Biochemist: The target is the tRNA(fMet)-specific endonuclease VapC from Methanobrevibacter: MIFLETSFIINFHVLKIQNHERSKEIWEDIEDKEMAISEMVIYETLTVLRKLNQNNKKLKEVHDFLVNSQNIKVFEDVIYYEKALKETFINPVGFFDNLSHVVMLANSIKEIASFDKDFDIFEDIKRIY

The starting binder is a nanobody, numbered sequentially along its chain: ELQLVESGGGLVQAGGSLTVSCAASGRSSPFLYMAWSRQAPGKERELVAGISVSGSTDYADTVKGRFTISRDNAKNTLYLQMNSLKPEDTAMYYCAAIFGVDWDEVEEYDYWGQGTQVTVSG

Folding the sequences together gives this model.
Amino acid sequence: MIFLETSFIINFHVLKIQNHERSKEIWEDIEDKEMAISEMVIYETLTVLRKLNQNNKKLKEVHDFLVNSQNIKVFEDVIYYEKALKETFINPVGFFDNLSHVVMLANSIKEIASFDKDFDIFEDIKRIY
Amino acid sequence: ELQLVESGGGLVQAGGSLTVSCAASGRSSPFLYMAWSRQAPGKERELVAGISVSGSTDYADTVKGRFTISRDNAKNTLYLQMNSLKPEDTAMYYCAAIFGVDWDEVEEYDYWGQGTQVTVSG
């Protein structure tokens, strides 16, 4: 099972950003596997798409892709809030990065598709980039 | 390896009807957007109809009211019901798909079928 992080999802769906072509290569390698996102990844993706000036129709279709794809499992993450907060005080990366790591550990997910180098601090997971 | 395979093309009389279909082989999630394009001899490819993962549809003005696009996300299958066919509808019909948000630009589609010929006589 491979966790899809927001930077991968944005690069996969938006053509004019630096890692779009690389994200397509990664997708072809992983698309036959089970994939995972958390609820926060959905919220962050929609926020970033708006900041990239994507219209309402584009936001809706990316949202529906993430939540309706049979190969993408959506994990609840609010239940890990306190664990993620404690990890944030130890690990000098963003709260959402620590929350994603806690979700991955709790569900035995060892691989993350992400262009965010901050995930490299976690020795117990492997980043696909 | 994703493959798009069209079927259902053929010869039909003007005023007739035809359904073309496209099966996506593979294990991917549903495409963000799927479309039918067509290319007549000596012409550029044009988008004819498209449908999003949510079921929102778009049609070229030349086919509005005559063509109906649909998809089955569970089967990864795309359909085009063509009614009131005209000789001007004669073309190779291609299935196309994309995961990117620029689905209104025919040149941005990443996945293409080999096409199915539709010929409207008379």

Where do they meet?

Structural biologist: On a mostly helical patch of the target, where hydrophobic F12, L15, W27, V62 and F65 lie among charged residues such as K24, K57, K58 and E61. All structures and binding outcomes here are computed, with no experiment behind them.

Biochemist: Each variant is made from the best design so far and compared with it. In the binder's CDR3, W103 rests against target K57, K58 and E61. Does W103Y hurt or help binding?

Structural biologist: It is predicted to hurt badly. No reliable pose emerges, so the tyrosine's contacts are unknown. Its smaller ring probably cannot cover those long side chains as tryptophan does.

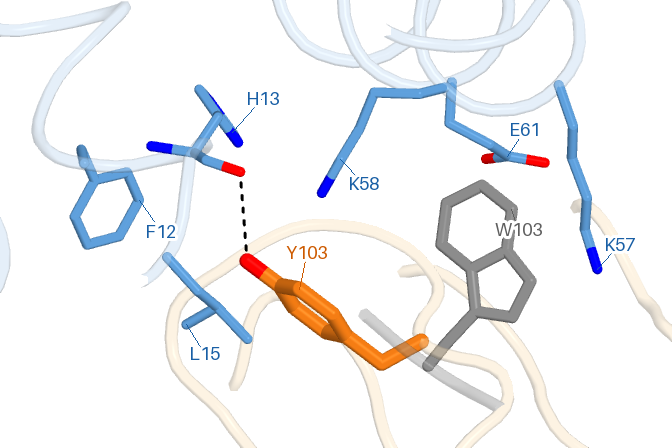
W103Y is shown with the old side chain in gray, the new one in orange, and target F12, H13, L15, K57, K58 and E61 in blue. Each close-up shows one of several predicted models, with close polar atoms joined by dashes; the description keeps to bonds found in a majority of the models.

Biochemist: G100 in CDR3 only grazes target F12, H13 and L15. Is the G100L variant going to bind worse?

Structural biologist: Yes, far worse in the prediction. The binder cannot be placed with confidence. There may be too little room for leucine, or the loop may need glycine's backbone freedom.

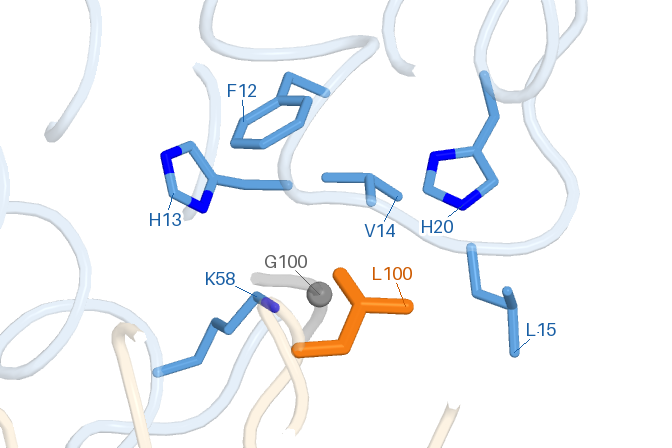
G100L is shown with target F12, H13, V14, L15, H20 and K58.

Biochemist: S52 in CDR2 lies against target E61 and hydrogen-bonds to it. Would S52Q tighten or loosen the grip?

Structural biologist: Loosen it greatly, as modelled, leaving no trustworthy pose. Glutamine can also donate a hydrogen bond, but its amide may overshoot the spot that serine's hydroxyl reaches.

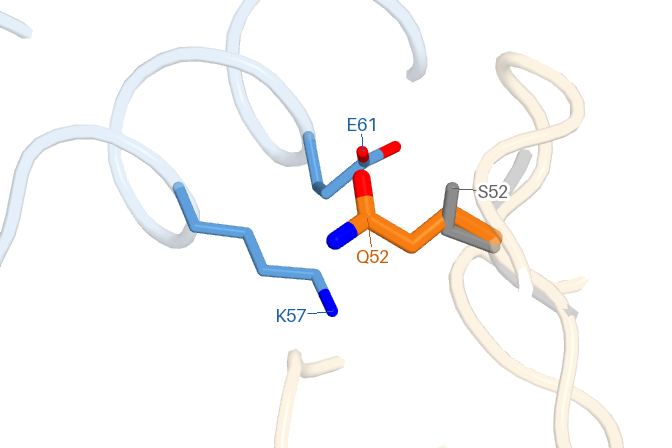
The S52Q variant is laid onto the earlier design's pose, beside target K57 and E61.

Biochemist: S29 in CDR1 touches target W27. If S29I were the only difference, would binding remain the same?

Structural biologist: No, predicted binding falls sharply, and the pose becomes uncertain. A hydrophobic residue often suits a neighbouring tryptophan, but branched isoleucine may be too bulky here.

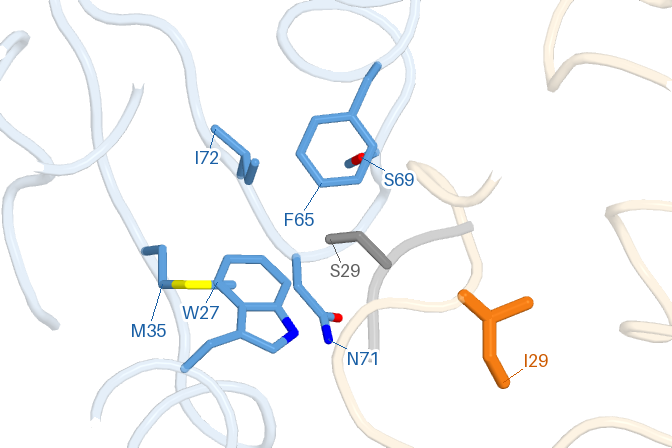
The S29I variant is superimposed on the earlier pose, with target W27, M35, F65, S69, N71 and I72.

Biochemist: E108 in CDR3 leans on target L15. Does E108N hurt or help?

Structural biologist: It helps predicted binding and is carried forward. N108 still meets L15, and binder D102 gains a hydrogen bond to that leucine's backbone. A shorter, neutral side chain may sit more comfortably by a hydrophobic residue and ease repulsion within this acidic loop.

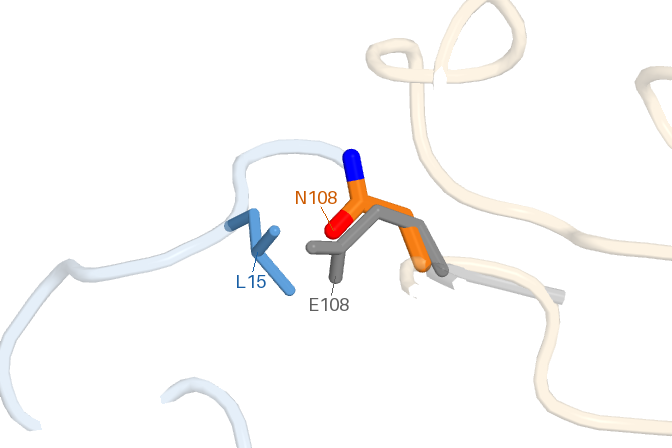
E108N is shown next to target L15.

Biochemist: In that design, V53 of CDR2 contacts target E61, D64 and F65. Will the V53F variant bind worse?

Structural biologist: No, it is predicted to bind better, so F53 joins N108. It packs against target D64, F65 and N68, and its backbone hydrogen-bonds to E61. Target K58 gains a hydrogen bond with binder V101's backbone but loses its salt bridge to binder D102, while binder P30 leaves target S69. The larger ring probably covers this helix more fully.

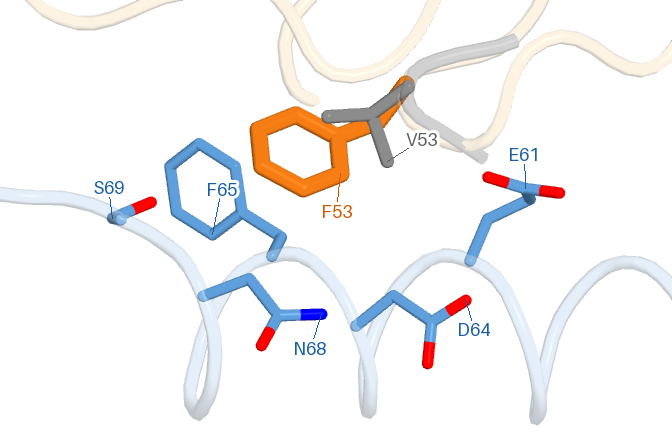
V53F is shown with target E61, D64, F65, N68 and S69.

Biochemist: Binder S52 still hydrogen-bonds to target E61. Would S52K tighten or loosen the hold?

Structural biologist: The modelled hold is far looser, with no dependable pose. Lysine complements E61 in charge, but target K57 is also nearby, and the longer side chain may be unable to replace serine's short hydrogen bond.

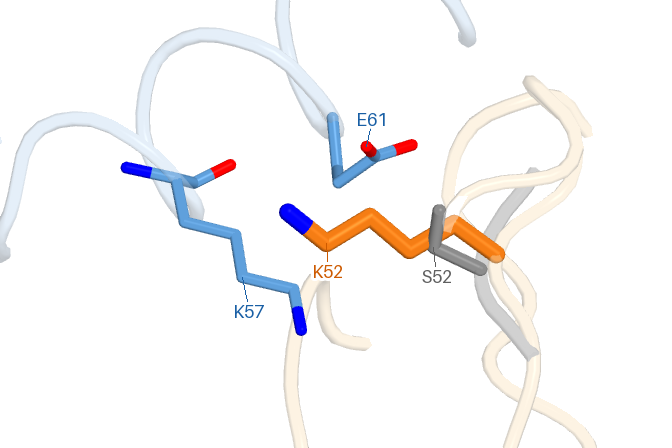
The S52K variant is placed on the earlier design's pose, near target K57 and E61.

Biochemist: D110 in CDR3 lies against target K24 and forms a salt bridge with it. With D110E as the only change, would binding stay the same?

Structural biologist: No, it is expected to increase, making this the best design so far. E110 keeps the bridge, reaches target L15 and H20, and hydrogen-bonds to H20. Binder I98 also meets L15, while binder S29 loses a hydrogen bond to target N71. The reach of an extra methylene seems to outweigh approaching the like charge of target E21.

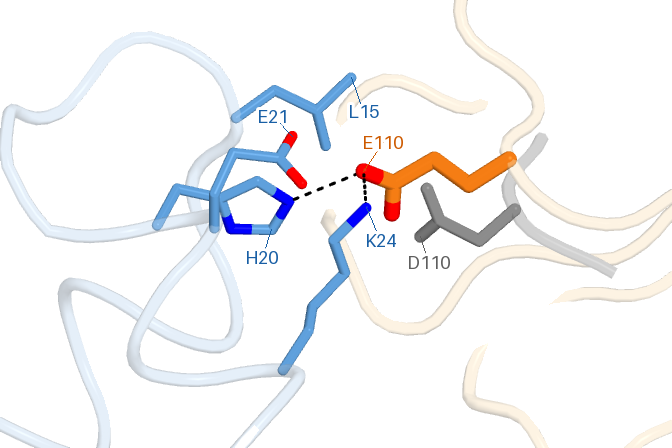
D110E is shown with target L15, H20, E21 and K24.

Biochemist: Back at binder S52 and its hydrogen bond to target E61, does S52R hurt or help?

Structural biologist: Neither: predicted binding is about the same, and serine stays. R52 lies along target E61 and K57, close to the latter's positive charge. Binder D58 loses its salt bridge to K57, and binder S54 its hydrogen bond to target K60. Binder P30 replaces S29 against target W27, and binder F99 reaches target K24. The new packing may offset the lost polar contacts.

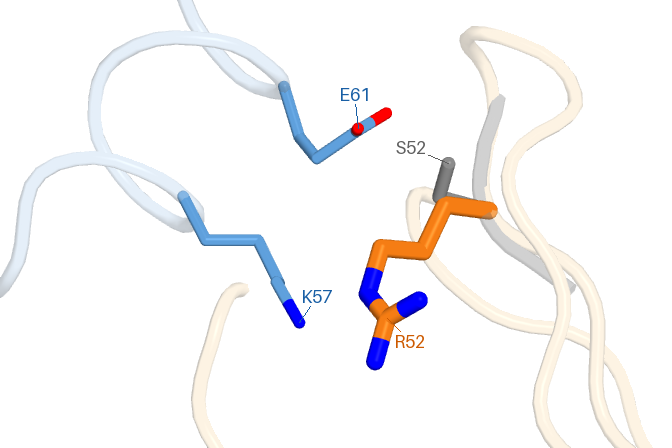
S52R is shown beside target K57 and E61.

Biochemist: S56 in CDR2 just brushes target K57 and E61. Is the S56A variant going to bind worse?

Structural biologist: No, about equally by prediction, and it is not kept. Alanine makes the same glancing contact, suggesting that the hydroxyl contributes little.

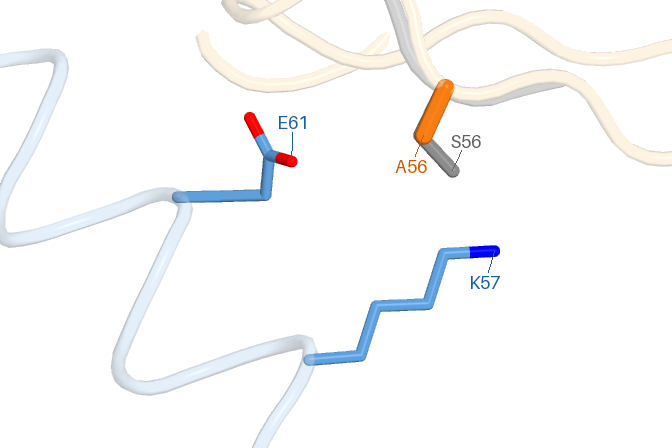
S56A is shown with target K57 and E61.

Biochemist: Binder G100 still skims target F12, H13 and L15. Would G100V tighten or loosen the grip?

Structural biologist: Loosen it, in the model. Valine presses against target H13, V14 and L15, and binder D102 regains its salt bridge to target K58. However, binder I98 leaves L15, and the hydrogen bonds from binder V101 to K58 and D102 to L15 disappear. Taken with leucine, this suggests that bulk here displaces the surrounding loop.

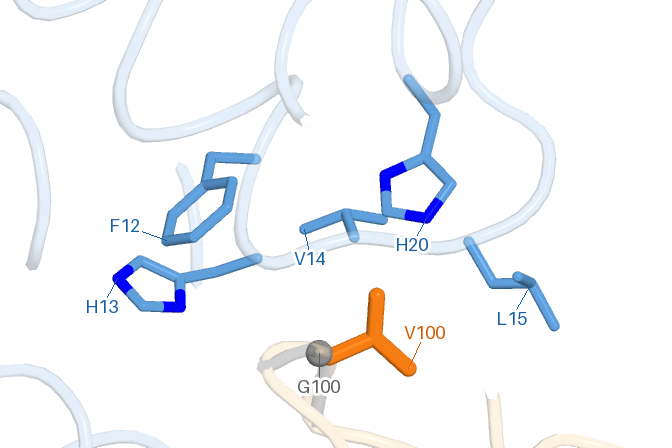
G100V is shown with target F12, H13, V14, L15 and H20.

Biochemist: Binder E110 touches target L15, hydrogen-bonds to H20 and pairs with K24, close to E21. If E110Q were the sole difference, would binding be unchanged?

Structural biologist: No, computed binding decreases. Glutamine touches and hydrogen-bonds to target K24, but the salt bridge and the contacts with L15 and H20 are gone. Since the side chains are similar in length, the negative charge probably matters.

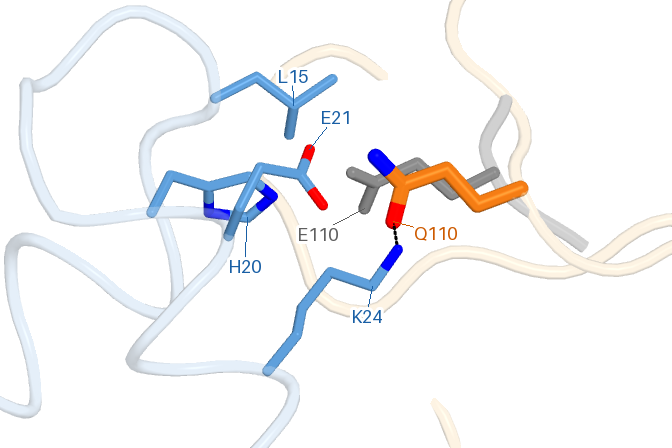
E110Q is shown among target L15, H20, E21 and K24.

Biochemist: Binder S29 now rests on target W27 and E31. Does S29G hurt or help?

Structural biologist: It hurts predicted binding. The backbones of binder G29 and S28 hydrogen-bond to target E31, but position 29 no longer touches W27. Those bonds apparently fail to repay the lost packing, and glycine may also make the loop floppier.

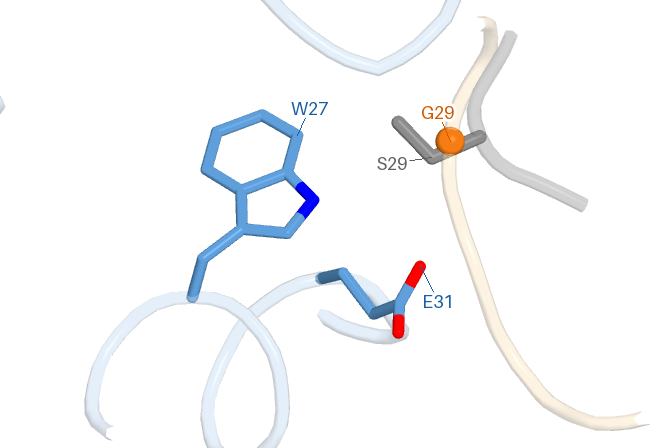
S29G is shown with target W27 and E31.

Biochemist: With E110 now in the binder, S52K again replaces the serine bonded to target E61. Will this variant bind worse?

Structural biologist: Yes, far worse, as predicted. This time lysine is seen against target K57 and E61, without serine's hydrogen bond. Binder S54 loses its bond to target K60, binder D58 its bridge to K57, and binder I98 its contact with target L15. Disturbing that polar network may contribute, but arginine disturbs it too, so the contacts don't fully explain the difference.

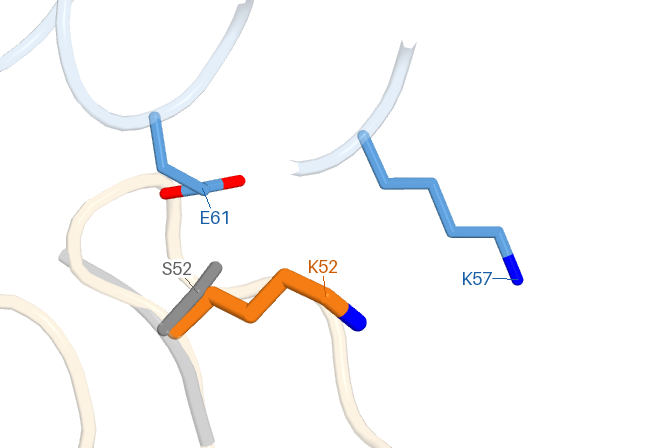
S52K is shown next to target K57 and E61.

Biochemist: L32 in CDR1 nestles among target H13, E61, V62 and F65. Would L32I tighten or loosen the hold?

Structural biologist: It is expected to loosen it. Isoleucine keeps the same partners, while binder F99 gains contact with target K24 and binder Y111 hydrogen-bonds to target E28. But binder S29 and I98 part from target W27 and L15, respectively. Branching nearer the backbone may shift the neighbouring loops.

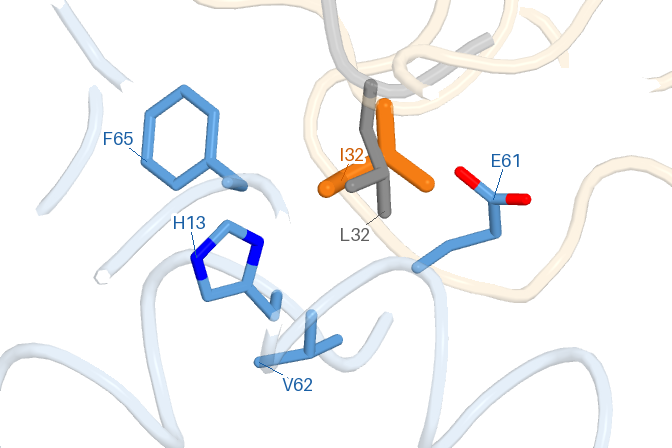
L32I is shown with target H13, E61, V62 and F65.

Biochemist: Binder F53 covers target D64, F65 and N68, with its backbone bonded to E61. If F53V alone restored the starting residue, would binding remain the same?

Structural biologist: No, predicted binding drops steeply. Valine scarcely reaches target E61, and binder S54 loses its hydrogen bond to target K60. This supports the idea that the aromatic ring seats CDR2 against the helix.

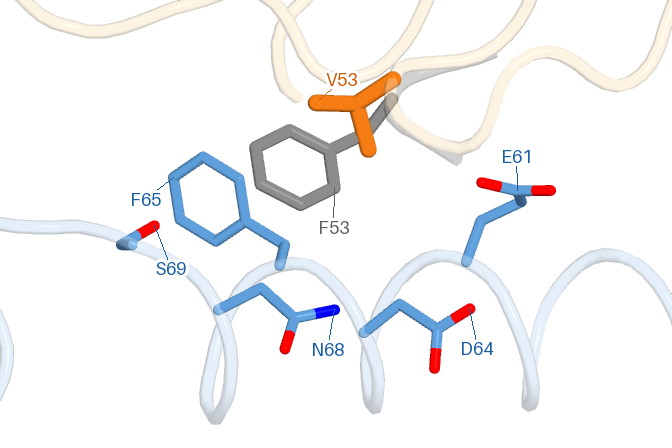
F53V is shown beside target E61, D64, F65, N68 and S69.

Biochemist: Take binder L32 again, against target H13, E61, V62 and F65. Does L32F hurt or help?

Structural biologist: It hurts, by prediction. The ring meets the same residues, binder S28 gains hydrogen bonding to target E31, and binder F53 reaches target S69. Yet binder S29 leaves target W27, and binder F53 and S54 lose their respective hydrogen bonds to target E61 and K60. As with isoleucine, a different shape seems to disturb the fit nearby.

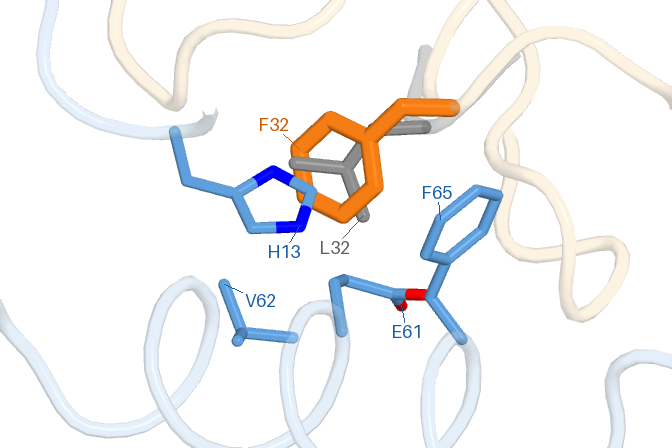
L32F is shown among target H13, E61, V62 and F65.

Biochemist: In the best design so far, binder S29 contacts target W27 and E31. Is S29I going to bind worse in this setting?

Structural biologist: Yes, far worse in the model. Isoleucine finds no lasting contact with the target. Binder F31 meets target F65 and binder V101 packs against target H13, but binder L32 loses target E61, V62 and F65. The added bulk probably rearranges CDR1 and pulls L32 from its seat.

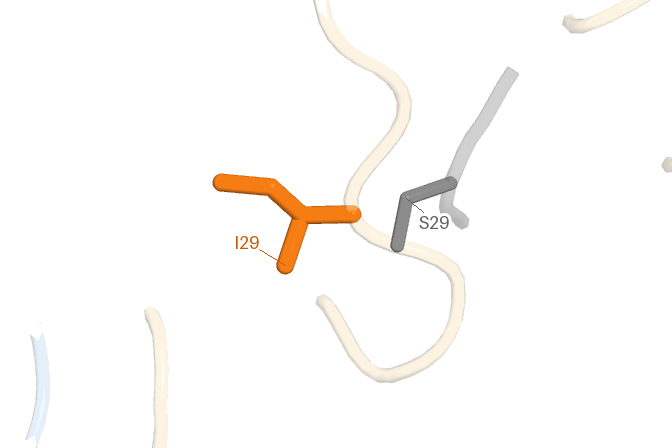
S29I is shown with the old binder laid onto the new pose and no target residue close enough to draw.

Biochemist: Which design comes out best overall?

Structural biologist: The one with the substitutions V53F, E108N and D110E. Its interface is modelled with confidence, and its predicted binding is far better than the starting design's: ELQLVESGGGLVQAGGSLTVSCAASGRSSPFLYMAWSRQAPGKERELVAGISFSGSTDYADTVKGRFTISRDNAKNTLYLQMNSLKPEDTAMYYCAAIFGVDWDEVENYEYWGQGTQVTVSG

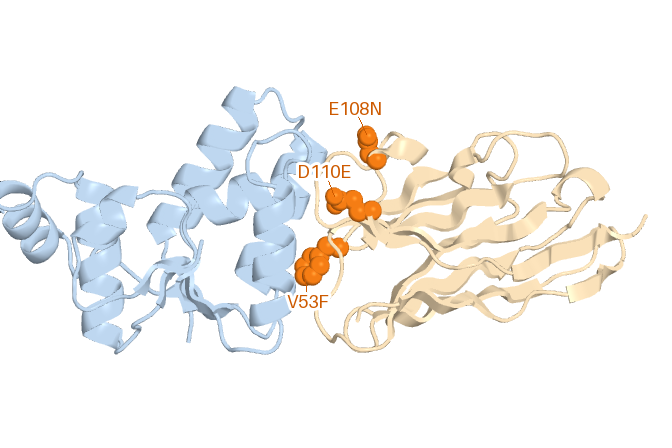
The whole final complex is shown with the target in pale blue, the binder in pale orange, and the side chains changed by V53F, E108N and D110E as orange spheres.

Biochemist: So what does this target want from a binder?

Structural biologist: The predictions favor well-fitted hydrophobic side chains along the target helix running from K57 to N68. On the binder, that means tryptophan at 103, phenylalanine at 53 and leucine at 32. Around them, binder S52 and S54 hydrogen-bond to target E61, and binder D58 and D104 pair with target K57 and K58, respectively.

Across the site, they favor glutamate at binder 110, with both the reach for target H20 and the charge for K24, and neutral asparagine at binder 108 beside target L15. Binder F99 rests on target F12 and W27, and the backbones of binder F99 and V101 hold target H13. The roles of binder S54, D58, F99, V101 and D104 are inferred from contacts alone.

Small residues are favored at binder 29 and 100, serine and glycine respectively. The changes to avoid, going by the predictions, are added bulk at either position, glycine at 29, smaller side chains at 53 or 103, a reshaped side chain at 32, a neutral amide at 110, and glutamine or lysine at 52, where arginine is merely tolerated.